Biochemist: The target is a nuclear transport factor 2 family protein from Planococcaceae.

Target sequence: MKRVWWVFIVSLLVTGSAISTSKVSTSSNNEAETIIHQYINYITSKKWNEYVDLFHYDSEVHEDLLLYLNDQKNQFNREGIHGIQDMKLVSMEVTSDLEFSSKGDEVYDVLLDMKVHKPSEFYENGVSRHMFVFNRTSEGLQLETVYYKGVVQEN

Starting minibinder: SEERRRRLREEAKEVRIHLMRKFGINFDEIDEKTKQRFVKLIRAVSKVMFPPSDEETEEIVDLVLNLK

In silico complex, binder last:
């Protein structure tokens, strides 16, 4: 049974790329959903090392970003990403928005239900829209950035 | 909004202070290669702290580099 994936790959090589494209699309959806759940978990659990790793920054940026995120003297930490108490995935779908679909190899329109300790102009309670931008690399699907599009349902 | 722009300016100030403190840098005297490194970092900080639009990100970059 674990060899079923290998058998499909071999068959695709003989018959062409169509099945390979199908598997990549299926793998991309599972990969994207997995990364979105990691994003949610790392933010809500305050696992900033793991959170920053999702974006695959070079080592210089990675180190500096972690120092910035861990600086609790920054007042925006409490009102920004640190103030997010809970997030739940409501939905995800490939975006049809042309402004965003061109920003990466795979771009998802994601609805998150957020609970924020101290709501602000940056993060609000309720269901909000986020654009998750992914690029396909030889190592798999990688998160490039996330855009916040605002609240679509106030709770 | 006016409040959001005020908050972005305050964040840019905090980013600038952090970079100056960590690197001992005068942004008026950095070379182009060093400038591009900081541009990458400022964009990364902006994206993970509060995800702004692309326009707002470039505004933050300009403010951090040129705020006195």
């Amino acid at each position: 049974m674990k060899r079923v994936w290998w058998v499909f790959i071999v068959s695709l090589l003989v018959t062409g790329s169509a099945i390979s494209t199908s598997k990549v699309s299926t793998s991309s959806n599972n990969e994207a959903e997995t990364i979105i759940h990691q994003y949610i978990n790392y933010i809500t659990s305050k696992k900033w090392n793991e959170y920053v790793d999702l974006f695959h920054y070079d080592s210089e940026v990675h180190e500096d970003l972690l120092l910035y995120l861990n600086d609790q003297k920054n007042q925006f930490n409490r009102e920004g990403i640190h103030g997010i108490q809970d997030m739940k995935l409501v939905s995800m779908e490939v975006t049809s928005d042309l402004e965003f679909s061109s920003k990466g190899d795979e771009v998802y329109d994601v609805l998150l239900d957020m609970k924020v300790h101290k709501p602000s102009e940056f993060y609000e309670n309720g269901v909000s829209r986020h654009m998750f931008v992914f690029n396909r690399t030889s190592e798999g699907l990688q998160l490039e950035t996330v855009y916040y599009k605002g609240v679509v349902q106030e709770n | 909004s006016e409040e959001r722009r005020r908050r972005l300016r305050e964040e840019a100030k905090e980013v600038r202070i952090h970079l100056m403190r960590k690197f001992g840098i005068n942004f008026d005297e950095i070379d182009e290669k060093t400038k591009q490194r900081f541009v990458k970092l400022i964009r990364a900080v902006s994206k993970v702290m509060f995800p702004p639009s692309d326009e707002e990100t470039e505004e933050i970059v300009d403010l951090v580099l040129n705020l006195k």

Every structure here is modelled, and every binding outcome is predicted from those models rather than measured.

What does the first step, M49Q in the binder's second helix, do?

Structural biologist: M49 rests against target Y68 and N77, and its backbone hydrogen-bonds to I81 and Y123. The mutation is predicted to weaken binding. No reliable pose emerges, so contacts cannot explain why.

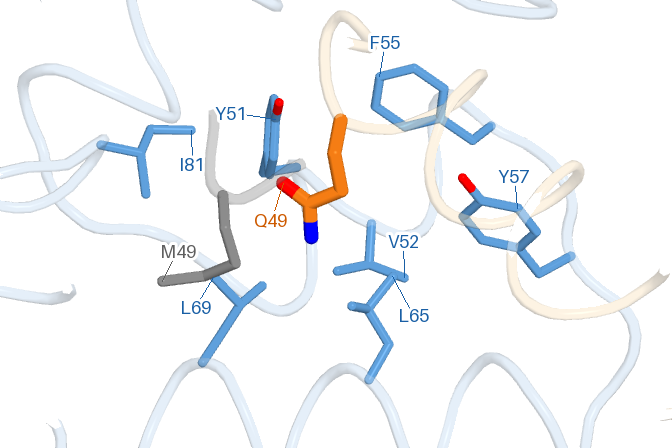
M49Q overlaid on the earlier pose near target Y51, L65 and I81, with the old side chain gray, the new orange and target residues blue. Only one of the repeated predictions is pictured each time, with dashes for its possible hydrogen bonds; a bond that most other predictions lack is treated as absent in the text.

Biochemist: What about H18F, in the first helix?

Structural biologist: H18 touches target Y68. Phenylalanine scores far above the start and gives a new running best. It reaches target L67 and D71 as well as Y68, so a larger, less polar ring probably covers this helical surface better.

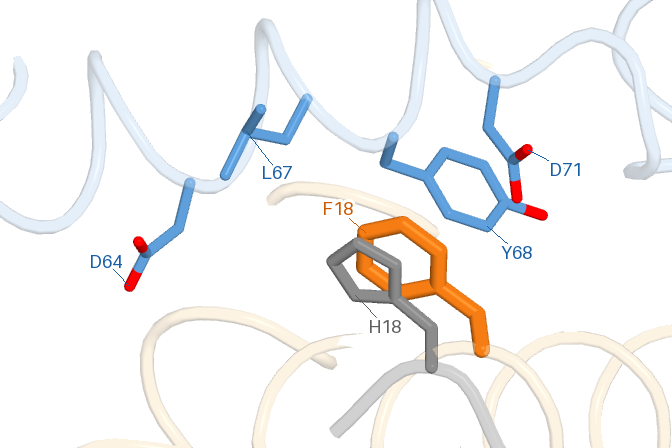
H18F beside target L67, Y68 and D71.

Biochemist: Keeping F18, what happens with M49Q/P51G?

Structural biologist: Here M49 contacts target Y68, N77, I81 and Y123, while loop residue P51 lies against target V146 and Y147. The pair is predicted to strengthen binding, and both carry forward. Q49 meets target Y68 and L69, with backbone hydrogen bonds to I81 and Y123. G51 bonds backbone to backbone with target Y148. Glycine offers flexibility and an amide hydrogen that proline lacks, which may help, though P51G never appears alone.

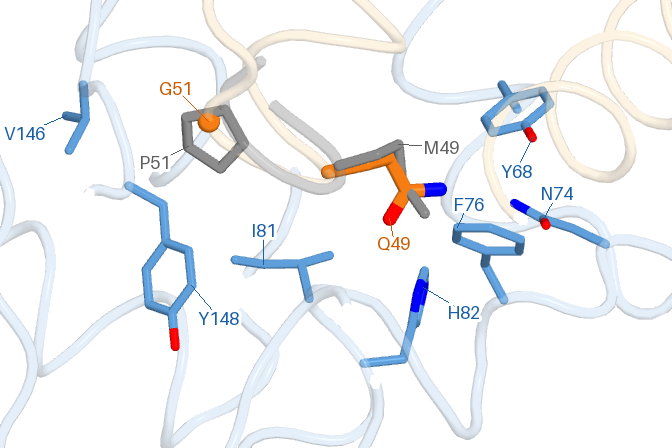
M49Q/P51G among target Y68, I81, V146 and Y148.

Biochemist: And S1K/V48Y?

Structural biologist: S1 grazes target E121. V48 nestles among target Y51, F55 and L65, its backbone hydrogen-bonded to Y51. This variant falls far below the running best. K1 finds no lasting contact, Y48 touches target Y51 and I81, and the binder shifts, losing contacts along two helices. Tyrosine may be too bulky for this hydrophobic pocket.

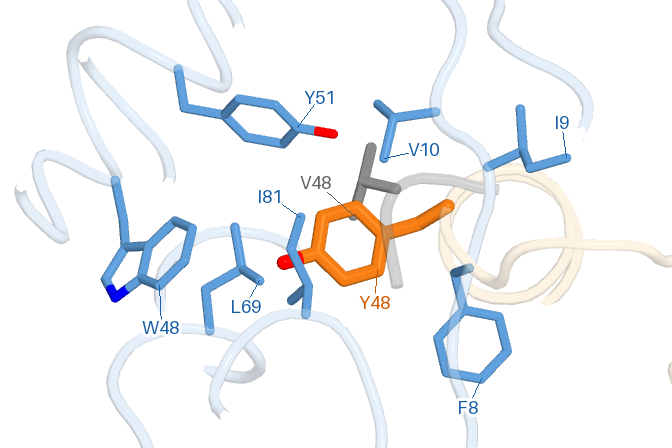
V48Y near target Y51, L69 and I81.

Biochemist: How does V48F/Q49L fare?

Structural biologist: V48 occupies that pocket, and Q49 engages target Y68, L69, I81 and Y123. Predicted binding weakens sharply. F48 contacts target Y51, L65, I81 and Y123 but misses F55, while L49 only skims the surface, without the I81 backbone bond. Either mutation could be unseating this end of the helix.

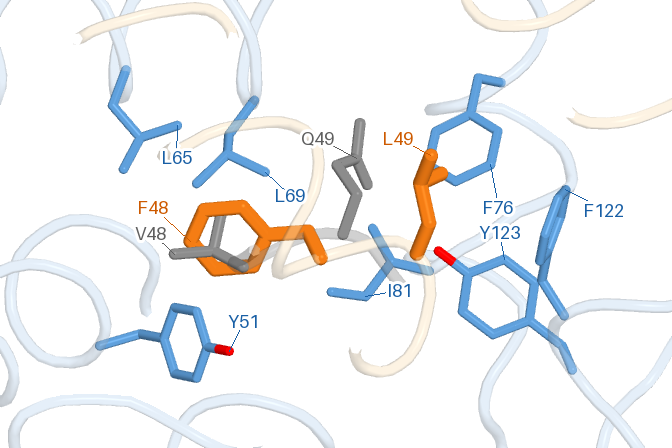
V48F/Q49L with target Y51, L65, I81 and Y123.

Biochemist: What does R37N do, earlier in that helix?

Structural biologist: R37 forms a salt bridge with target E60. Asparagine scores far below the running best. It merely brushes target D64, the pose moves, and binder Q49 loses its bond to target Y123. This acidic patch seems to need a long, positive side chain.

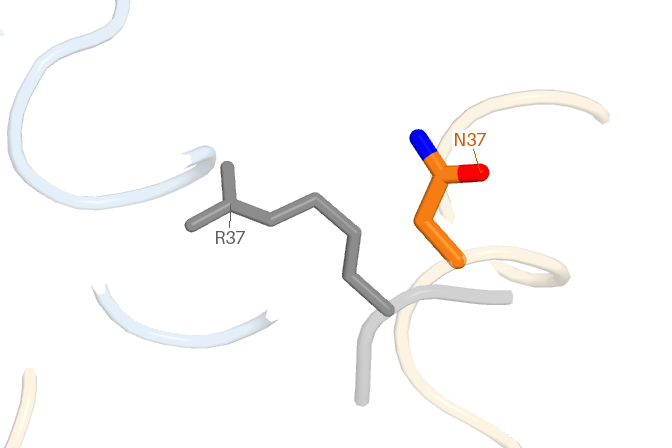
R37N, with the old binder overlaid on the new pose.

Biochemist: And F23N/D54N?

Structural biologist: F23 leans on target D64. D54, in the third helix, makes a salt bridge with target K103 and both packs and hydrogen-bonds with Y147. Together the mutations are predicted to weaken binding greatly. N23 has no stable partner, and N54 keeps only the hydrogen bond. Lost packing and lost charge pairing could both contribute.

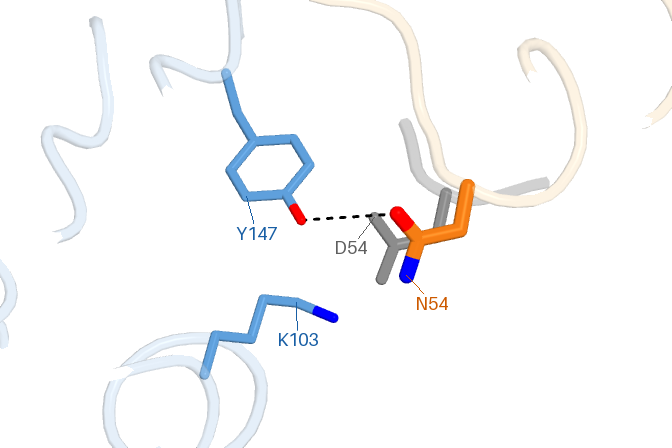
D54N beside target K103 and Y147.

Biochemist: What if F18H restores the histidine?

Structural biologist: F18 spans target L67, Y68 and D71. The reversal scores below the running best. Histidine retains Y68 and D71 but loses L67, again suggesting that hydrophobic coverage matters here.

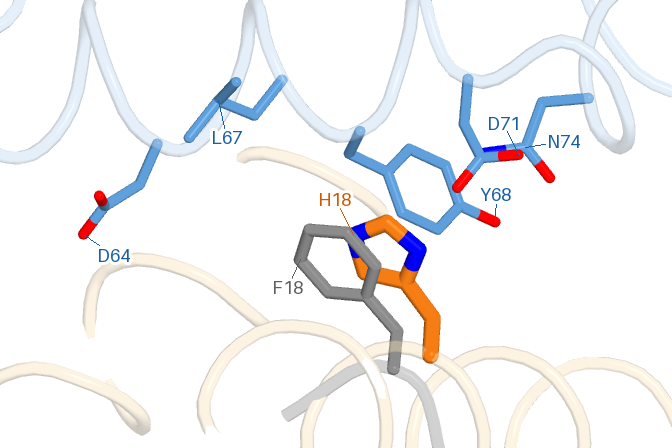
F18H near target L67, Y68 and D71.

Biochemist: How about E3K/L41H?

Structural biologist: E3 touches target E121, and L41, in the second helix, lies against target D64 and L65. A large weakening is predicted. K3 loses steady contact, and H41 meets target V61, D64 and L65 in a different pose. A polar ring may suit that spot poorly, but the charge reversal could also matter.

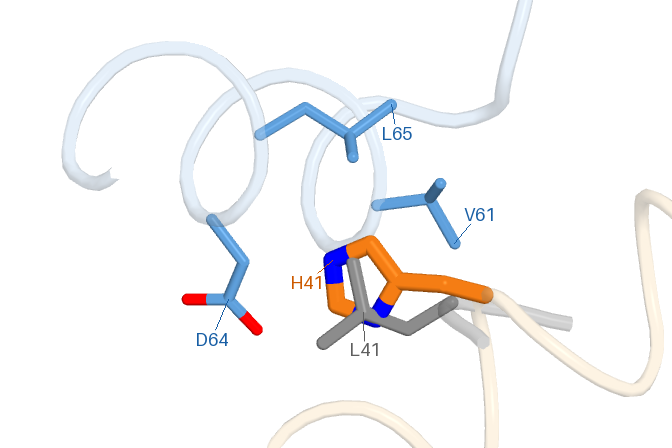
L41H against target V61, D64 and L65.

Biochemist: What comes of F18H/V48Q?

Structural biologist: F18 covers target L67, Y68 and D71, and V48 sits against target Y51, F55 and L65. The pair scores far below the running best. H18 trades L67 for a hydrogen bond to target N74, while Q48 stays in the pocket and bonds to target Y51 and Y57. Since F18H alone costs less, glutamine probably adds a penalty, perhaps because those bonds do not repay burying its amide.

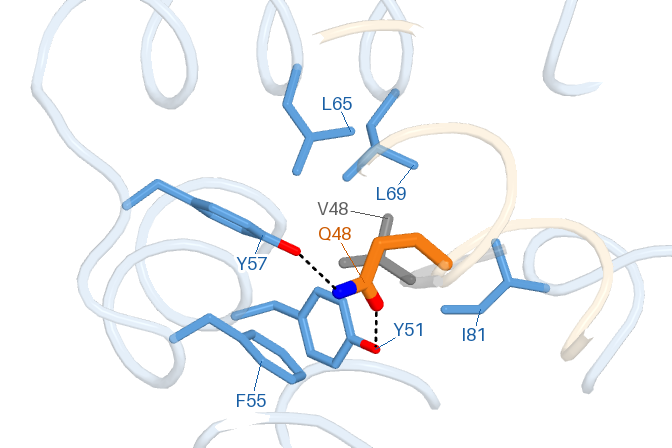
V48Q among target Y51, F55, Y57 and L65.

Biochemist: And V15I/P52L?

Structural biologist: V15, in the first helix, contacts target Y68, while loop residue P52 scarcely reaches target Y147. This step is predicted to strengthen binding and becomes the running best. I15 keeps Y68, L52 settles against target F122, and binder K47 gains Y147. Added hydrophobic packing is a plausible cause, though neither mutation can be credited separately.

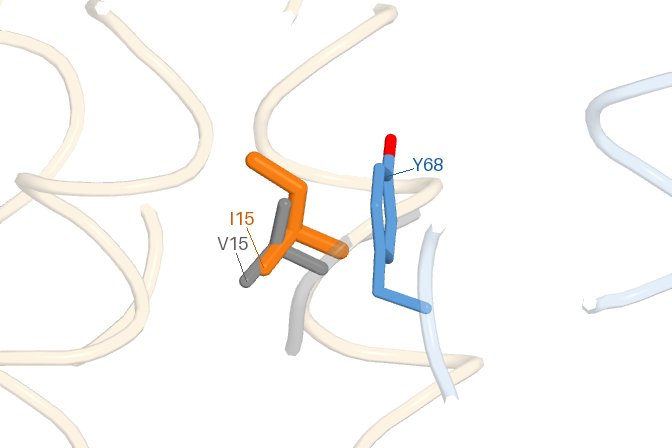
V15I beside target Y68.

Biochemist: From there, what does E11R/D54M do?

Structural biologist: E11 touches target F122 and sits near the like-charged E79, while D54 holds target K103 and Y147. The result scores below the running best. R11 keeps F122, but M54 makes no consistent contact, and binder R7 loses its salt bridge to target E79. Those losses may outweigh any relief of repulsion.

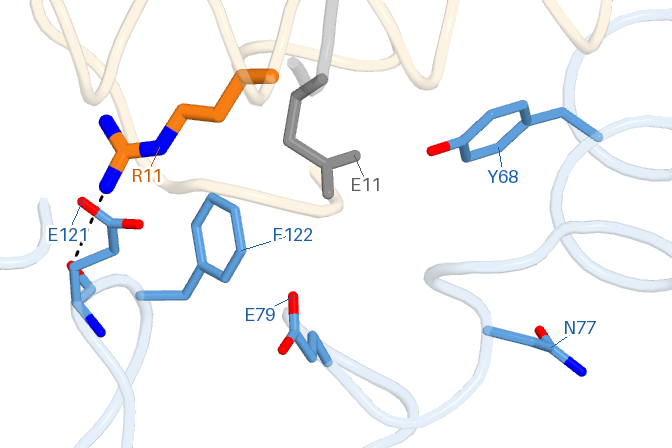
E11R near target E79, E121 and F122.

Biochemist: What about D54E alone?

Structural biologist: D54 pairs with target K103 and bonds to Y147. Predicted binding is essentially unchanged, so aspartate stays. E54 keeps the packing and hydrogen bond with Y147 without the salt bridge, suggesting that the bridge itself is dispensable.

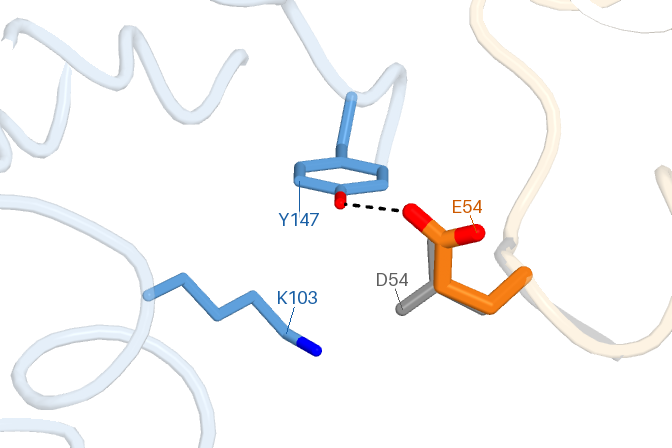
D54E with target K103 and Y147.

Biochemist: How does R7I/V48F compare?

Structural biologist: R7 bridges to target E79 and touches E121 and F122, while V48 now contacts target Y51, F55, Y57 and L65. Binding is predicted to weaken substantially. I7 retains only F122, although F48 adds target V52 and L69. The lost salt bridge, crowding in the pocket, or both may be responsible.

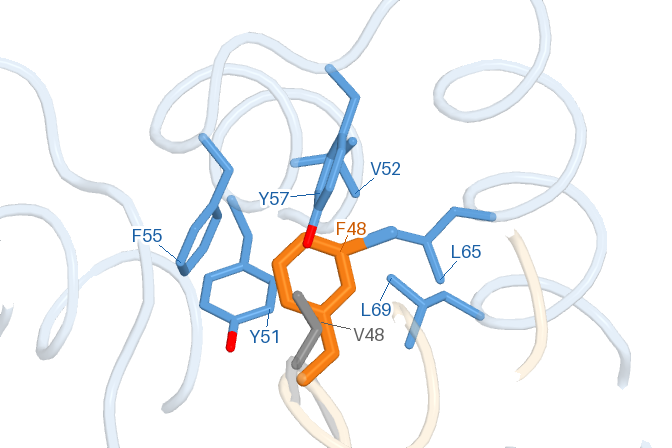
V48F among target Y51, V52, F55, Y57, L65 and L69.

Biochemist: And R4Y/F18W?

Structural biologist: R4 hydrogen-bonds to the backbone of target E121, and F18 lies across target L67, Y68 and D71. The variant scores about level with the running best and is not kept. Y4 rests on target E121 and F122, while W18 covers target L67 and Y68 and bonds to D71. The new interactions may simply balance the old.

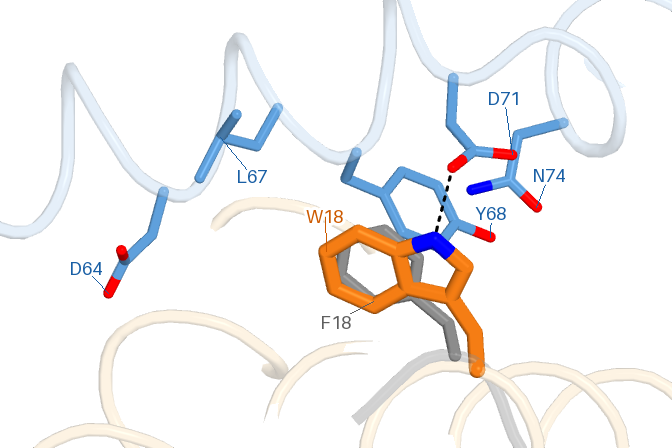
F18W beside target L67, Y68 and D71.

Biochemist: What happens with E3D/K47I?

Structural biologist: E3 contacts target E121, and K47, in the second helix, lies along target Y147. The pair is predicted to weaken binding. Neither replacement holds a contact, and the pose shifts, perhaps because both side chains are shorter.

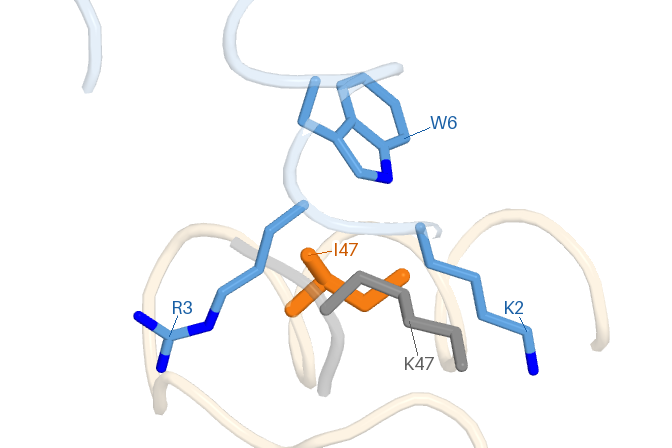
K47I near target K2, R3 and W6, with the old binder overlaid on the new pose.

Biochemist: Which design is best overall?

Structural biologist: The one carrying V15I/H18F/M49Q/P51G/P52L, which scores far above the start and has a confidently predicted interface.

Final sequence: SEERRRRLREEAKEIRIFLMRKFGINFDEIDEKTKQRFVKLIRAVSKVQFGLSDEETEEIVDLVLNLK

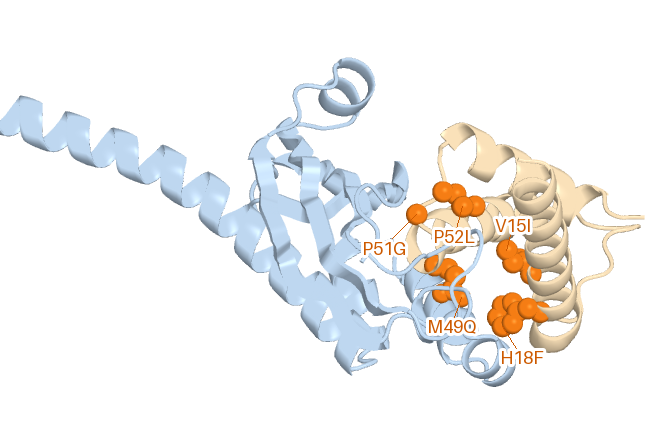
The final complex, with the target pale blue, the binder pale orange and side chains that differ from the start as orange spheres.

Biochemist: So what does this target want from a binder?

Structural biologist: The predictions favor a hydrophobic aromatic ring at binder position 18, over target L67 and Y68, and a long positive side chain at 37, facing target E60 and D64. Single mutations support both.

The remaining evidence comes mostly from pairs, so it is less certain. It favors compact valine at binder position 48, in the pocket of target Y51, F55, Y57 and L65, with aliphatic residues at binder positions 15, 41 and 52. Binder Q49 and G51 together supply backbone bonds to target I81, Y123 and Y148. Arginine at 7 pairs with target E79, and either acidic residue at 54 suits target Y147.

The predictions argue against larger or polar residues at binder position 48, histidine at 18 or 41, and shortening the basic residues at 7, 37 and 47. They also caution that extra contacts or hydrogen bonds in the hydrophobic pocket need not mean stronger predicted binding.